# Designing a nanobody against a Pseudomonas DUF6957 family protein

The target is a DUF6957 family protein from Pseudomonas: MSQRFPQKPYCLIRDWTIFHIEVTADELSKVHATGQLPMVVFAHSVAEDSQGRFERGDWVRSTMCTSFNEGVLFETRNTVYALIGPGHEQPATLKEVFSFC

The starting nanobody, numbered sequentially along its chain: QLQLVETGGGLVKPGGSLRLSCVVSGFNMRDYFLAWVRQAPGKELEWVSTIDPEYGFAYYEDSVRGRFTISTDNAKNTLYLQMSSLKPEDTAVYYCARRRKELSRRRAPLDPWGQGTQVTVSS

Predicted structure:
């Protein structure tokens, strides 16, 4: 039998917002080439993280989406985010989502 | 063994060019944002530029936009900063750093920094 790969960690999040990142055609092609969508999720409150990477009550911002099950699961390469309770969706620029300093 | 090692600094005249390199080890660059920051004598650290190595998306501080170009070579585990049209105010120690892409309160700071490389722009 083949060895099973470790299961992907999950993170239950509340007060979440999905940002649809405004990208050029070139940028979109780069994101799609990696099997991703130009979307990230931000949450004001982590309810639980399966591996303890994020403390309960802390905010979190994900990497780009690999799969989105509308209103239920927001999956990235490293994490399955379970969307708890109400949330929002809105556009954002790359700079707004990934601002530094 | 996490390491970021900057090289490529030196003395250059105004209007000149330099390319800085940051060789990384101990982590996969594609999993992090990579950044250049600088510190001029007697000044606080200043963010210069950030890149997402997975996509090549780059961001610049206003005073360097159009003059500096950040890039990566994933095969060589190297981050670059191509600097052109250098000015005396670009004189600083330049550091590379990384930031986690999945952020939270305790995972938001830039970490770790290299030892830095001196850039001096002077006649």
């Amino acid at each position: 039998m083949s060895q099973r790969f470790p299961q992907k960690p999950y993170c239950l999040i509340r007060d979440w917002t999905i940002f649809h990142i405004e990208v050029t055609a070139d940028e979109l092609s780069k994101v799609h080439a990696t099997g991703q969508l130009p979307m990230v999720v931000f949450a004001h409150s982590v309810a639980e993280d399966s591996q303890g990477r994020f403390e309960r009550g802390d905010w979190v911002r994900s990497t780009m989406c690999t799969s989105f099950n509308e209103g239920v699961l927001f999956e990235t390469r490293n994490t399955v985010y379970a969307l708890i309770g109400p949330g929002h969706e809105q556009p954002a620029t790359l700079k707004e989502v990934f601002s530094f300093c | 063994q996490l390491q970021l090692v900057e090289t490529g600094g030196g003395l250059v005249k105004p209007g000149g060019s330099l390319r800085l390199s940051c060789v990384v080890s101990g982590f996969n660059m594609r999993d992090y944002f990579l950044a250049w920051v600088r510190q001029a004598p007697g000044k606080e650290l200043e963010w210069v530029s950030t890149i997402d190595p997975e996509y090549g998306f780059a961001y610049y501080e206003d005073s360097v936009r159009g003059r500096f170009t950040i890039s990566t070579d994933n095969a060589k585990n190297t981050l670059y900063l191509q600097m052109s049209s250098l000015k005396p105010e670009d004189t600083a120690v330049y550091y590379c750093a990384r930031r986690r892409k999945e952020l939270s309160r305790r995972r938001a700071p830039l970490d770790p920094w290299g030892q830095g490389t001196q850039v001096t722009v002077s006649s």

Nothing here has been tested experimentally; all structures and effects on binding are computed predictions.

Design 1. We begin with R99L in the nanobody's CDR3, which gives a poorer predicted binder. Arg99 rests against the target's Phe100, and with leucine there the nanobody cannot be placed reliably. Leucine might seem a natural partner for an aromatic ring, so arginine's length or charge probably matters. The starting nanobody remains the parent sequence.

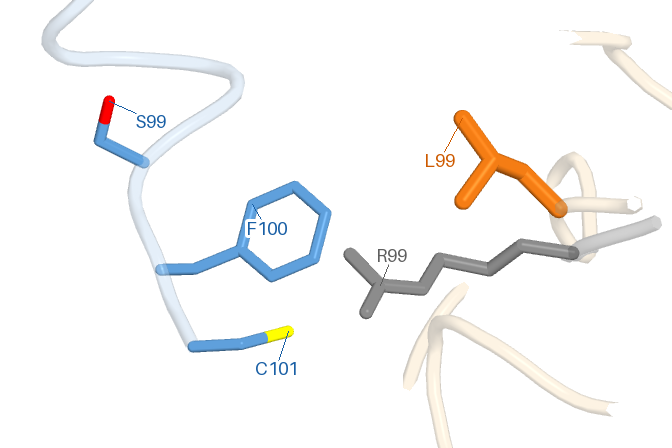
R99L beside target Ser99, Phe100 and Cys101, with the old side chain gray, the new one orange and target residues blue. The close-ups each come from a single predicted structure, whose polar contacts are dashed; the text goes by what most predictions agree on, which may be fewer bonds.

Design 2. With T50D in CDR2, the nanobody is predicted to bind more weakly. Thr50 has no consistent partner, and aspartate only grazes the target's Phe100. A charge beside that nonpolar ring may cost more than a new contact between binder Glu54 and target Thr34 returns.

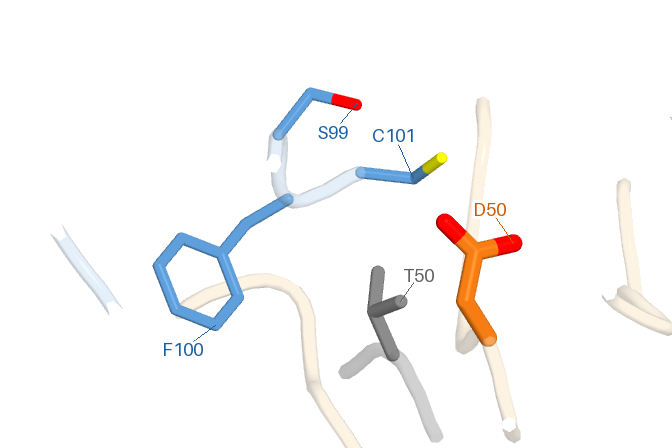
T50D near target Ser99, Phe100 and Cys101.

Design 3. The CDR3 change L103D makes a better predicted binder. Both residues lie against target Trp59 and form a backbone hydrogen bond with target Arg61. Aspartate gives up leucine's packing against that arginine, but its charge plausibly suits the neighborhood. Binder Ser104 also gains a hydrogen bond to the Trp59 backbone. This becomes the parent sequence.

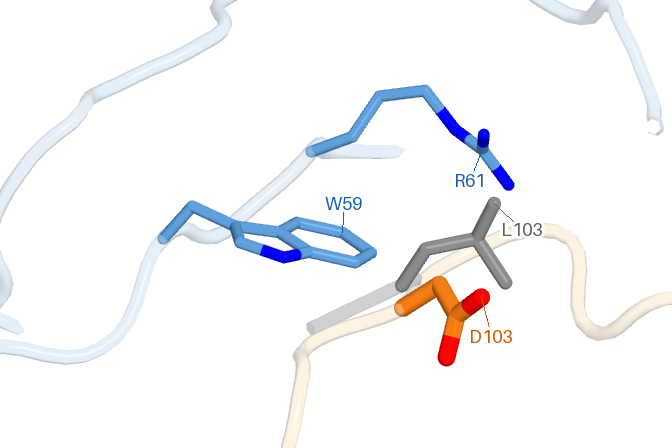
L103D with target Trp59 and Arg61.

Design 4. Combining D103G and S104L yields a poorer predicted binder. Glycine keeps the backbone bond to target Arg61 but leaves target Trp59. Leucine touches target Phe54 and Asp58, yet lacks serine's hydrogen bond to Trp59. Either loss could be responsible.

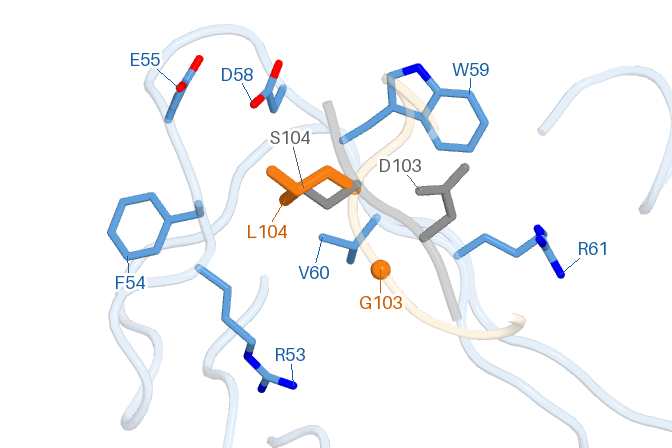
D103G and S104L among target Phe54, Asp58, Trp59 and Arg61.

Design 5. Next comes E54Q in CDR2, and the variant is predicted to bind more weakly. Glu54 forms a salt bridge with the target's Arg77, whereas glutamine finds no lasting partner. The side chains are similar in size, which points to charge as the useful property.

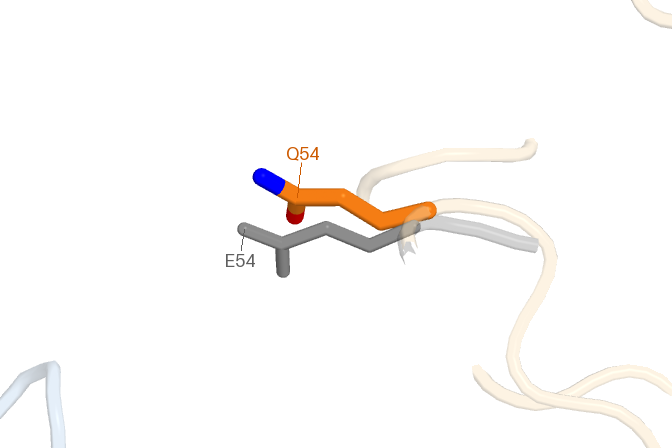
E54Q, with the old binder laid onto the new pose and no target residue close enough to draw.

Design 6. Trimming a CDR3 side chain with K101A produces a poorer predicted binder. Lys101 only brushes target Arg61, Ser62, Thr63 and Phe98, and alanine makes a backbone hydrogen bond to Arg61. These local contacts do not explain the result, though packing is lost elsewhere, including between binder Tyr55 and target Val31.

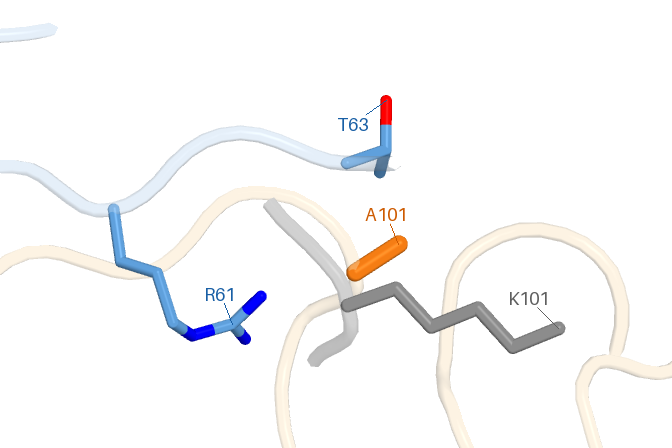
K101A beside target Arg61 and Thr63.

Design 7. Y55W together with K101G gives a far poorer predicted binder. In CDR2, Tyr55 lies against target Lys30, Val31, Thr34 and Met64 and hydrogen-bonds to Gln36, while binder Lys101 makes only glancing contacts. The variant has no dependable placement. Tryptophan's bulk or glycine's flexibility could be the cause.

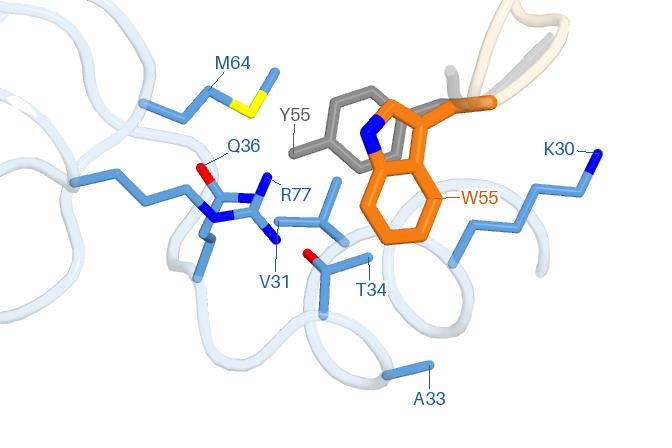
Y55W laid onto the earlier design's pose, near target Lys30, Val31, Thr34, Gln36 and Met64.

Design 8. With S104F alone, the nanobody is predicted to bind much more weakly. Phenylalanine still meets the target's Phe54, but serine's hydrogen bond to the target's Trp59 backbone is gone. A small polar group seems more valuable here than another aromatic ring.

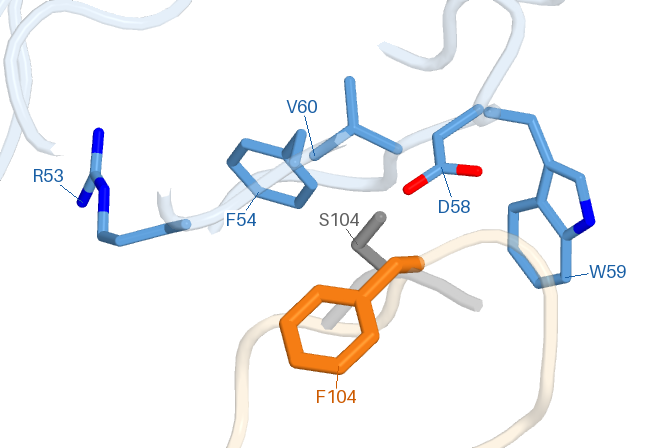
S104F among target Phe54, Asp58 and Trp59.

Design 9. F57Y adds a hydroxyl in CDR2, and the result is a far poorer predicted binder. Phe57 nestles among the target's helical residues Glu27, Lys30, Val31 and Leu94. With tyrosine, no convincing complex emerges. Perhaps the site offers the hydroxyl neither room nor a hydrogen-bond partner.

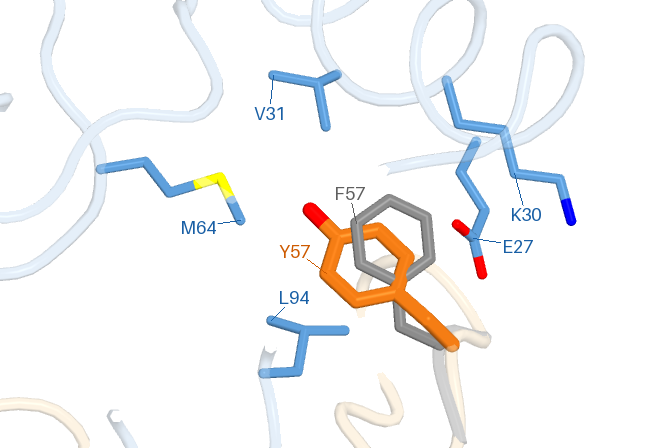
F57Y laid onto the earlier design's pose, with target Glu27, Lys30, Val31 and Leu94.

Design 10. The variant carrying T50M and E102I is predicted to bind more weakly. Glu102 forms a salt bridge with target Arg53, touches Phe54, and hydrogen-bonds to Thr79 and Tyr81. Isoleucine trades all this for a backbone bond to target Arg61. The nanobody shifts, and its position 50 moves from target Phe100 to Phe98. The lost polar network is a likely cause, but neither change is isolated.

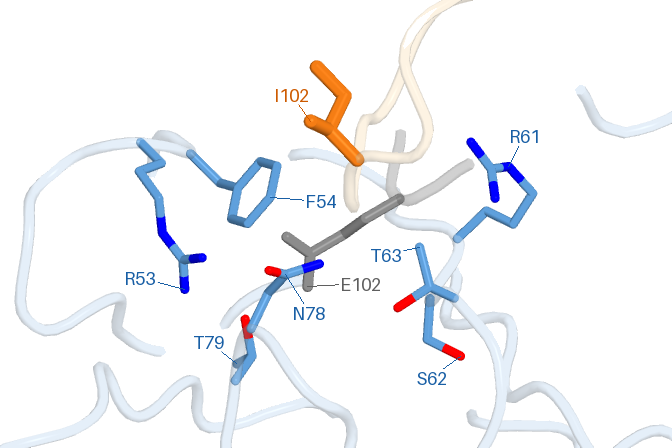
E102I near target Arg53, Phe54, Arg61 and Thr79.

Design 11. R105K in CDR3 leaves predicted binding essentially unchanged. Lysine lies against target Asp58 and Trp59 just as arginine does, and adds a backbone hydrogen bond with Trp59. Either long, positive side chain appears to serve. The parent sequence keeps arginine.

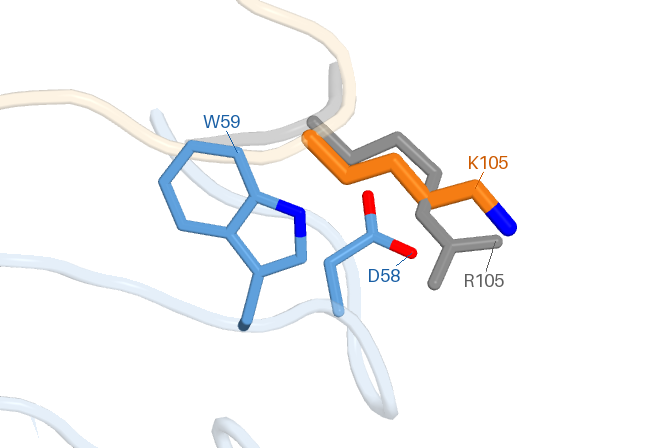
R105K with target Asp58 and Trp59.

Design 12. F33S in CDR1 and Y59R in CDR2 together make a far poorer predicted binder. Phe33 covers target Phe98 and Phe100, and binder Tyr59 meets target Leu94, Lys95 and Phe98. Without these rings the nanobody's position becomes uncertain, suggesting that this largely hydrophobic patch needs at least one of them.

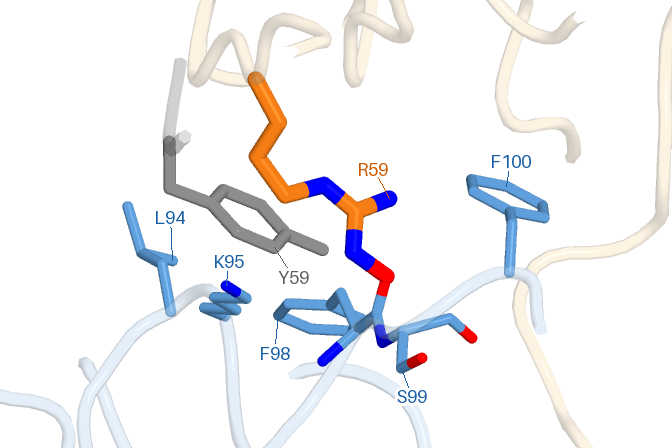
Y59R near target Leu94, Lys95 and Phe98.

Design 13. Pairing F33W with R106K gives a better predicted binder. Tryptophan stays on target Phe98 but leaves Phe100, and lysine loses arginine's faint contact with target Glu55. Elsewhere, binder Asp31 gains a salt bridge to target Arg77, although binder Arg30 brings a like charge near it. We cannot divide the credit, and both changes enter the parent sequence.

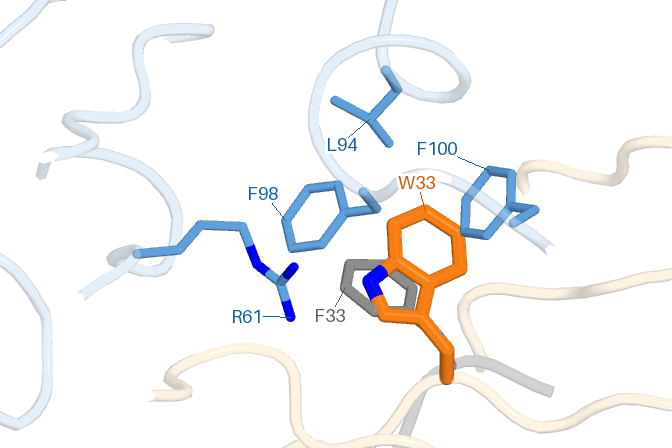
F33W among target Arg61, Leu94, Phe98 and Phe100.

Design 14. After D103M, the nanobody is predicted to bind much more weakly. In the current parent sequence, Asp103 forms a salt bridge with target Arg61. Methionine keeps the backbone bond and lies against target Trp59 and Arg61, but cannot pair charges. The nanobody shifts, and its Asp31 loses target Arg77. Added nonpolar contact seems a poor substitute for the acid.

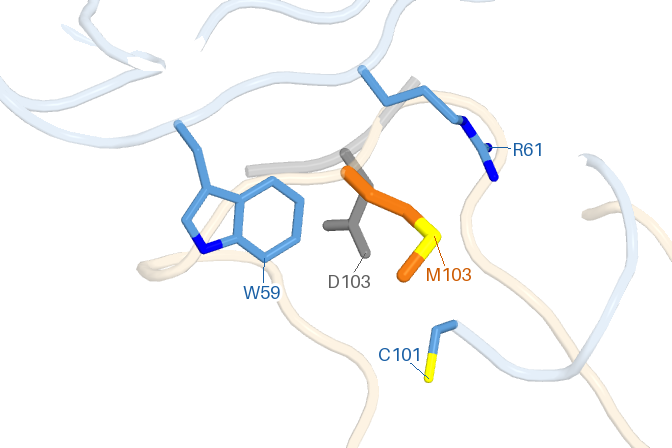
D103M with target Trp59, Arg61 and Cys101.

Design 15. Y55D replaces a ring with a short acid, and the variant is predicted to bind more tightly. Aspartate gives up target Lys30, Val31 and Met64, retains Thr34 and the hydrogen bond to Gln36, and adds a salt bridge with Arg77. The nanobody resettles, bringing its framework Trp47 onto target Leu94 and Phe98. Both the charge pair and the repacking may contribute. Asp55 joins the parent sequence.

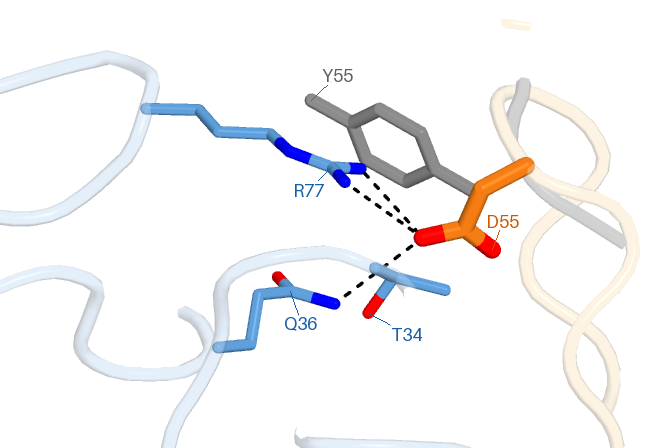
Y55D near target Thr34, Gln36 and Arg77, with the old binder laid onto the new pose.

Design 16. E54W with R100D is a far poorer predicted binder. Tryptophan leans on target Arg77 where glutamate had a salt bridge, while binder position 100 keeps its backbone bond to target Arg61. Losing the charge at 54 would fit design 5, though the new aspartate may share the blame.

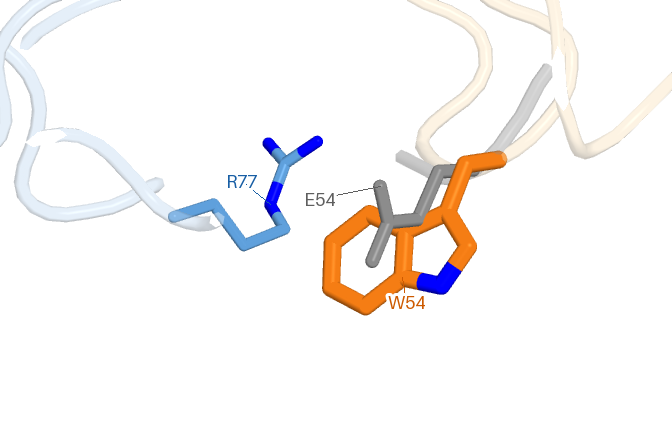
E54W beside target Arg77.

Design 17. When D103L and S104D are made together, the nanobody is predicted to bind much more weakly. Leucine keeps target Trp59 and the backbone bond, and adds packing against target Arg61 and Cys101. Asp104 still touches target Phe54 but loses serine's bond to the Trp59 backbone. An acid one position along apparently cannot stand in for Asp103.

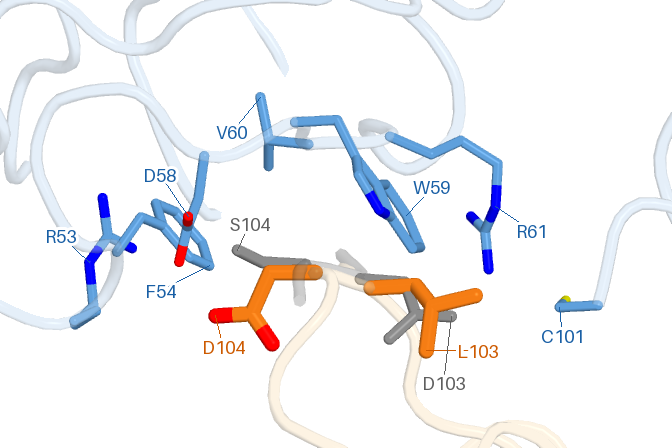
D103L and S104D among target Phe54, Trp59, Arg61 and Cys101.

Design 18. D103L by itself is a far poorer predicted binder, so this change suffices for a large loss without S104D. Leucine makes the same extra contacts, while binder Arg99 and Lys101 lose hydrogen bonds to the backbones of target Phe98 and Thr63, respectively. Aspartate has no salt bridge in this parent sequence, so its advantage may be a looser attraction to target Arg61 or an effect on loop shape.

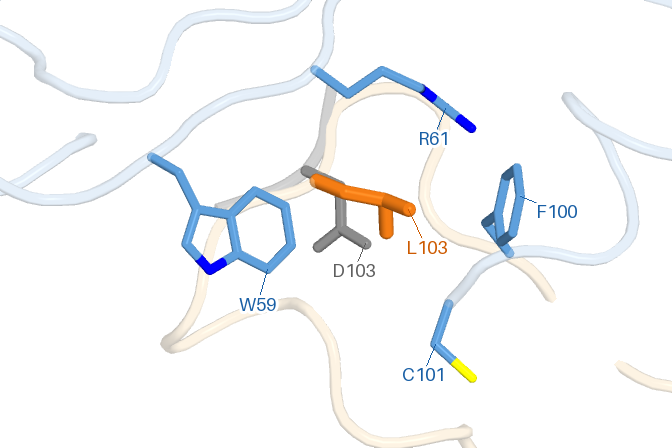
D103L with target Trp59, Arg61, Phe100 and Cys101.

Design 19. The CDR3 pair R99K and R100Y yields a better predicted binder. Lysine keeps target Phe100 and gives up arginine's contacts with target Val97, Phe98 and Ser99, but it also avoids a close approach to the positive target Arg61. Tyr100 preserves the backbone bond to Arg61, and binder Ala35 gains contact with target Phe100. Reduced repulsion is a plausible reason, though neither change is tested alone. Both are kept.

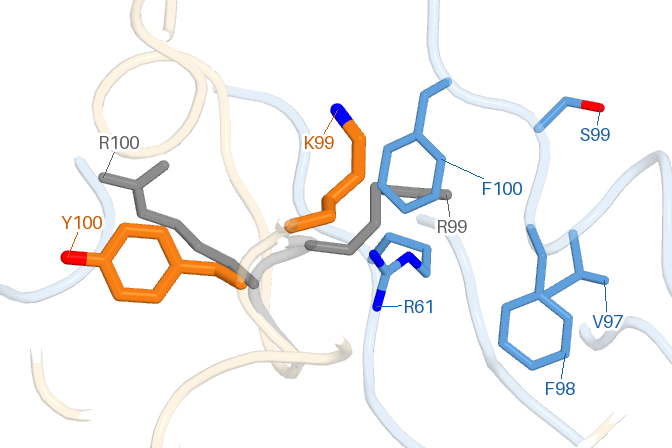
R99K and R100Y near target Arg61, Val97, Phe98, Ser99 and Phe100.

Design 19 is the best overall. It carries F33W, Y55D, R99K, R100Y, L103D and R106K, has a confidently modelled interface, and is predicted to bind much more tightly than the starting nanobody.

Its sequence is: QLQLVETGGGLVKPGGSLRLSCVVSGFNMRDYWLAWVRQAPGKELEWVSTIDPEDGFAYYEDSVRGRFTISTDNAKNTLYLQMSSLKPEDTAVYYCARKYKEDSRKRAPLDPWGQGTQVTVSS

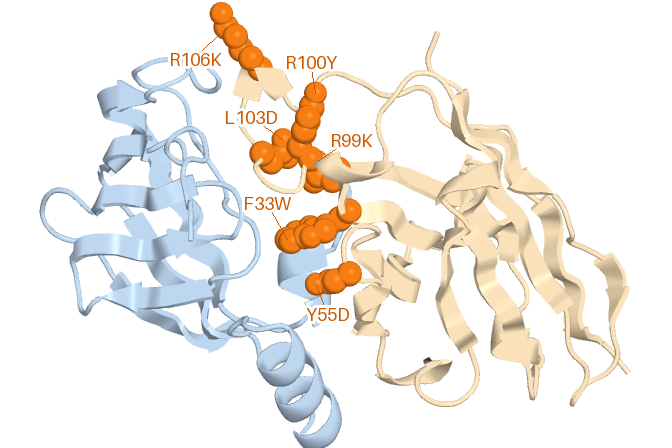
The whole final complex, with the target pale blue, the binder pale orange and side chains that differ from the start as orange spheres.

What does this target want from a binder? The predictions favor aromatic cover for its helix around Leu94 and Phe98, supplied by binder Trp33, Trp47 and Tyr59, with binder Phe57 against target Glu27, Lys30 and Val31. They also favor acids near the target's arginines: at binder positions 54 and 55 by Arg77, and at 103 by Arg61.

In CDR3, the favored arrangement has backbone hydrogen bonds to target Arg61 and Thr63, a glutamate at 102 bonding to target Thr79 and Tyr81, and a small serine at 104 bonding to the target's Trp59 backbone. Long, positive side chains suit binder positions 99 and 105.

The predictions argue against leucine at binder position 99, leucine or methionine at 103, a bulky ring at 104, tyrosine at 57, aspartate at 50, and removing the acid at 54 or the lysine at 101. Around this target's arginines, complementary charge tends to fare better than added hydrophobic contact.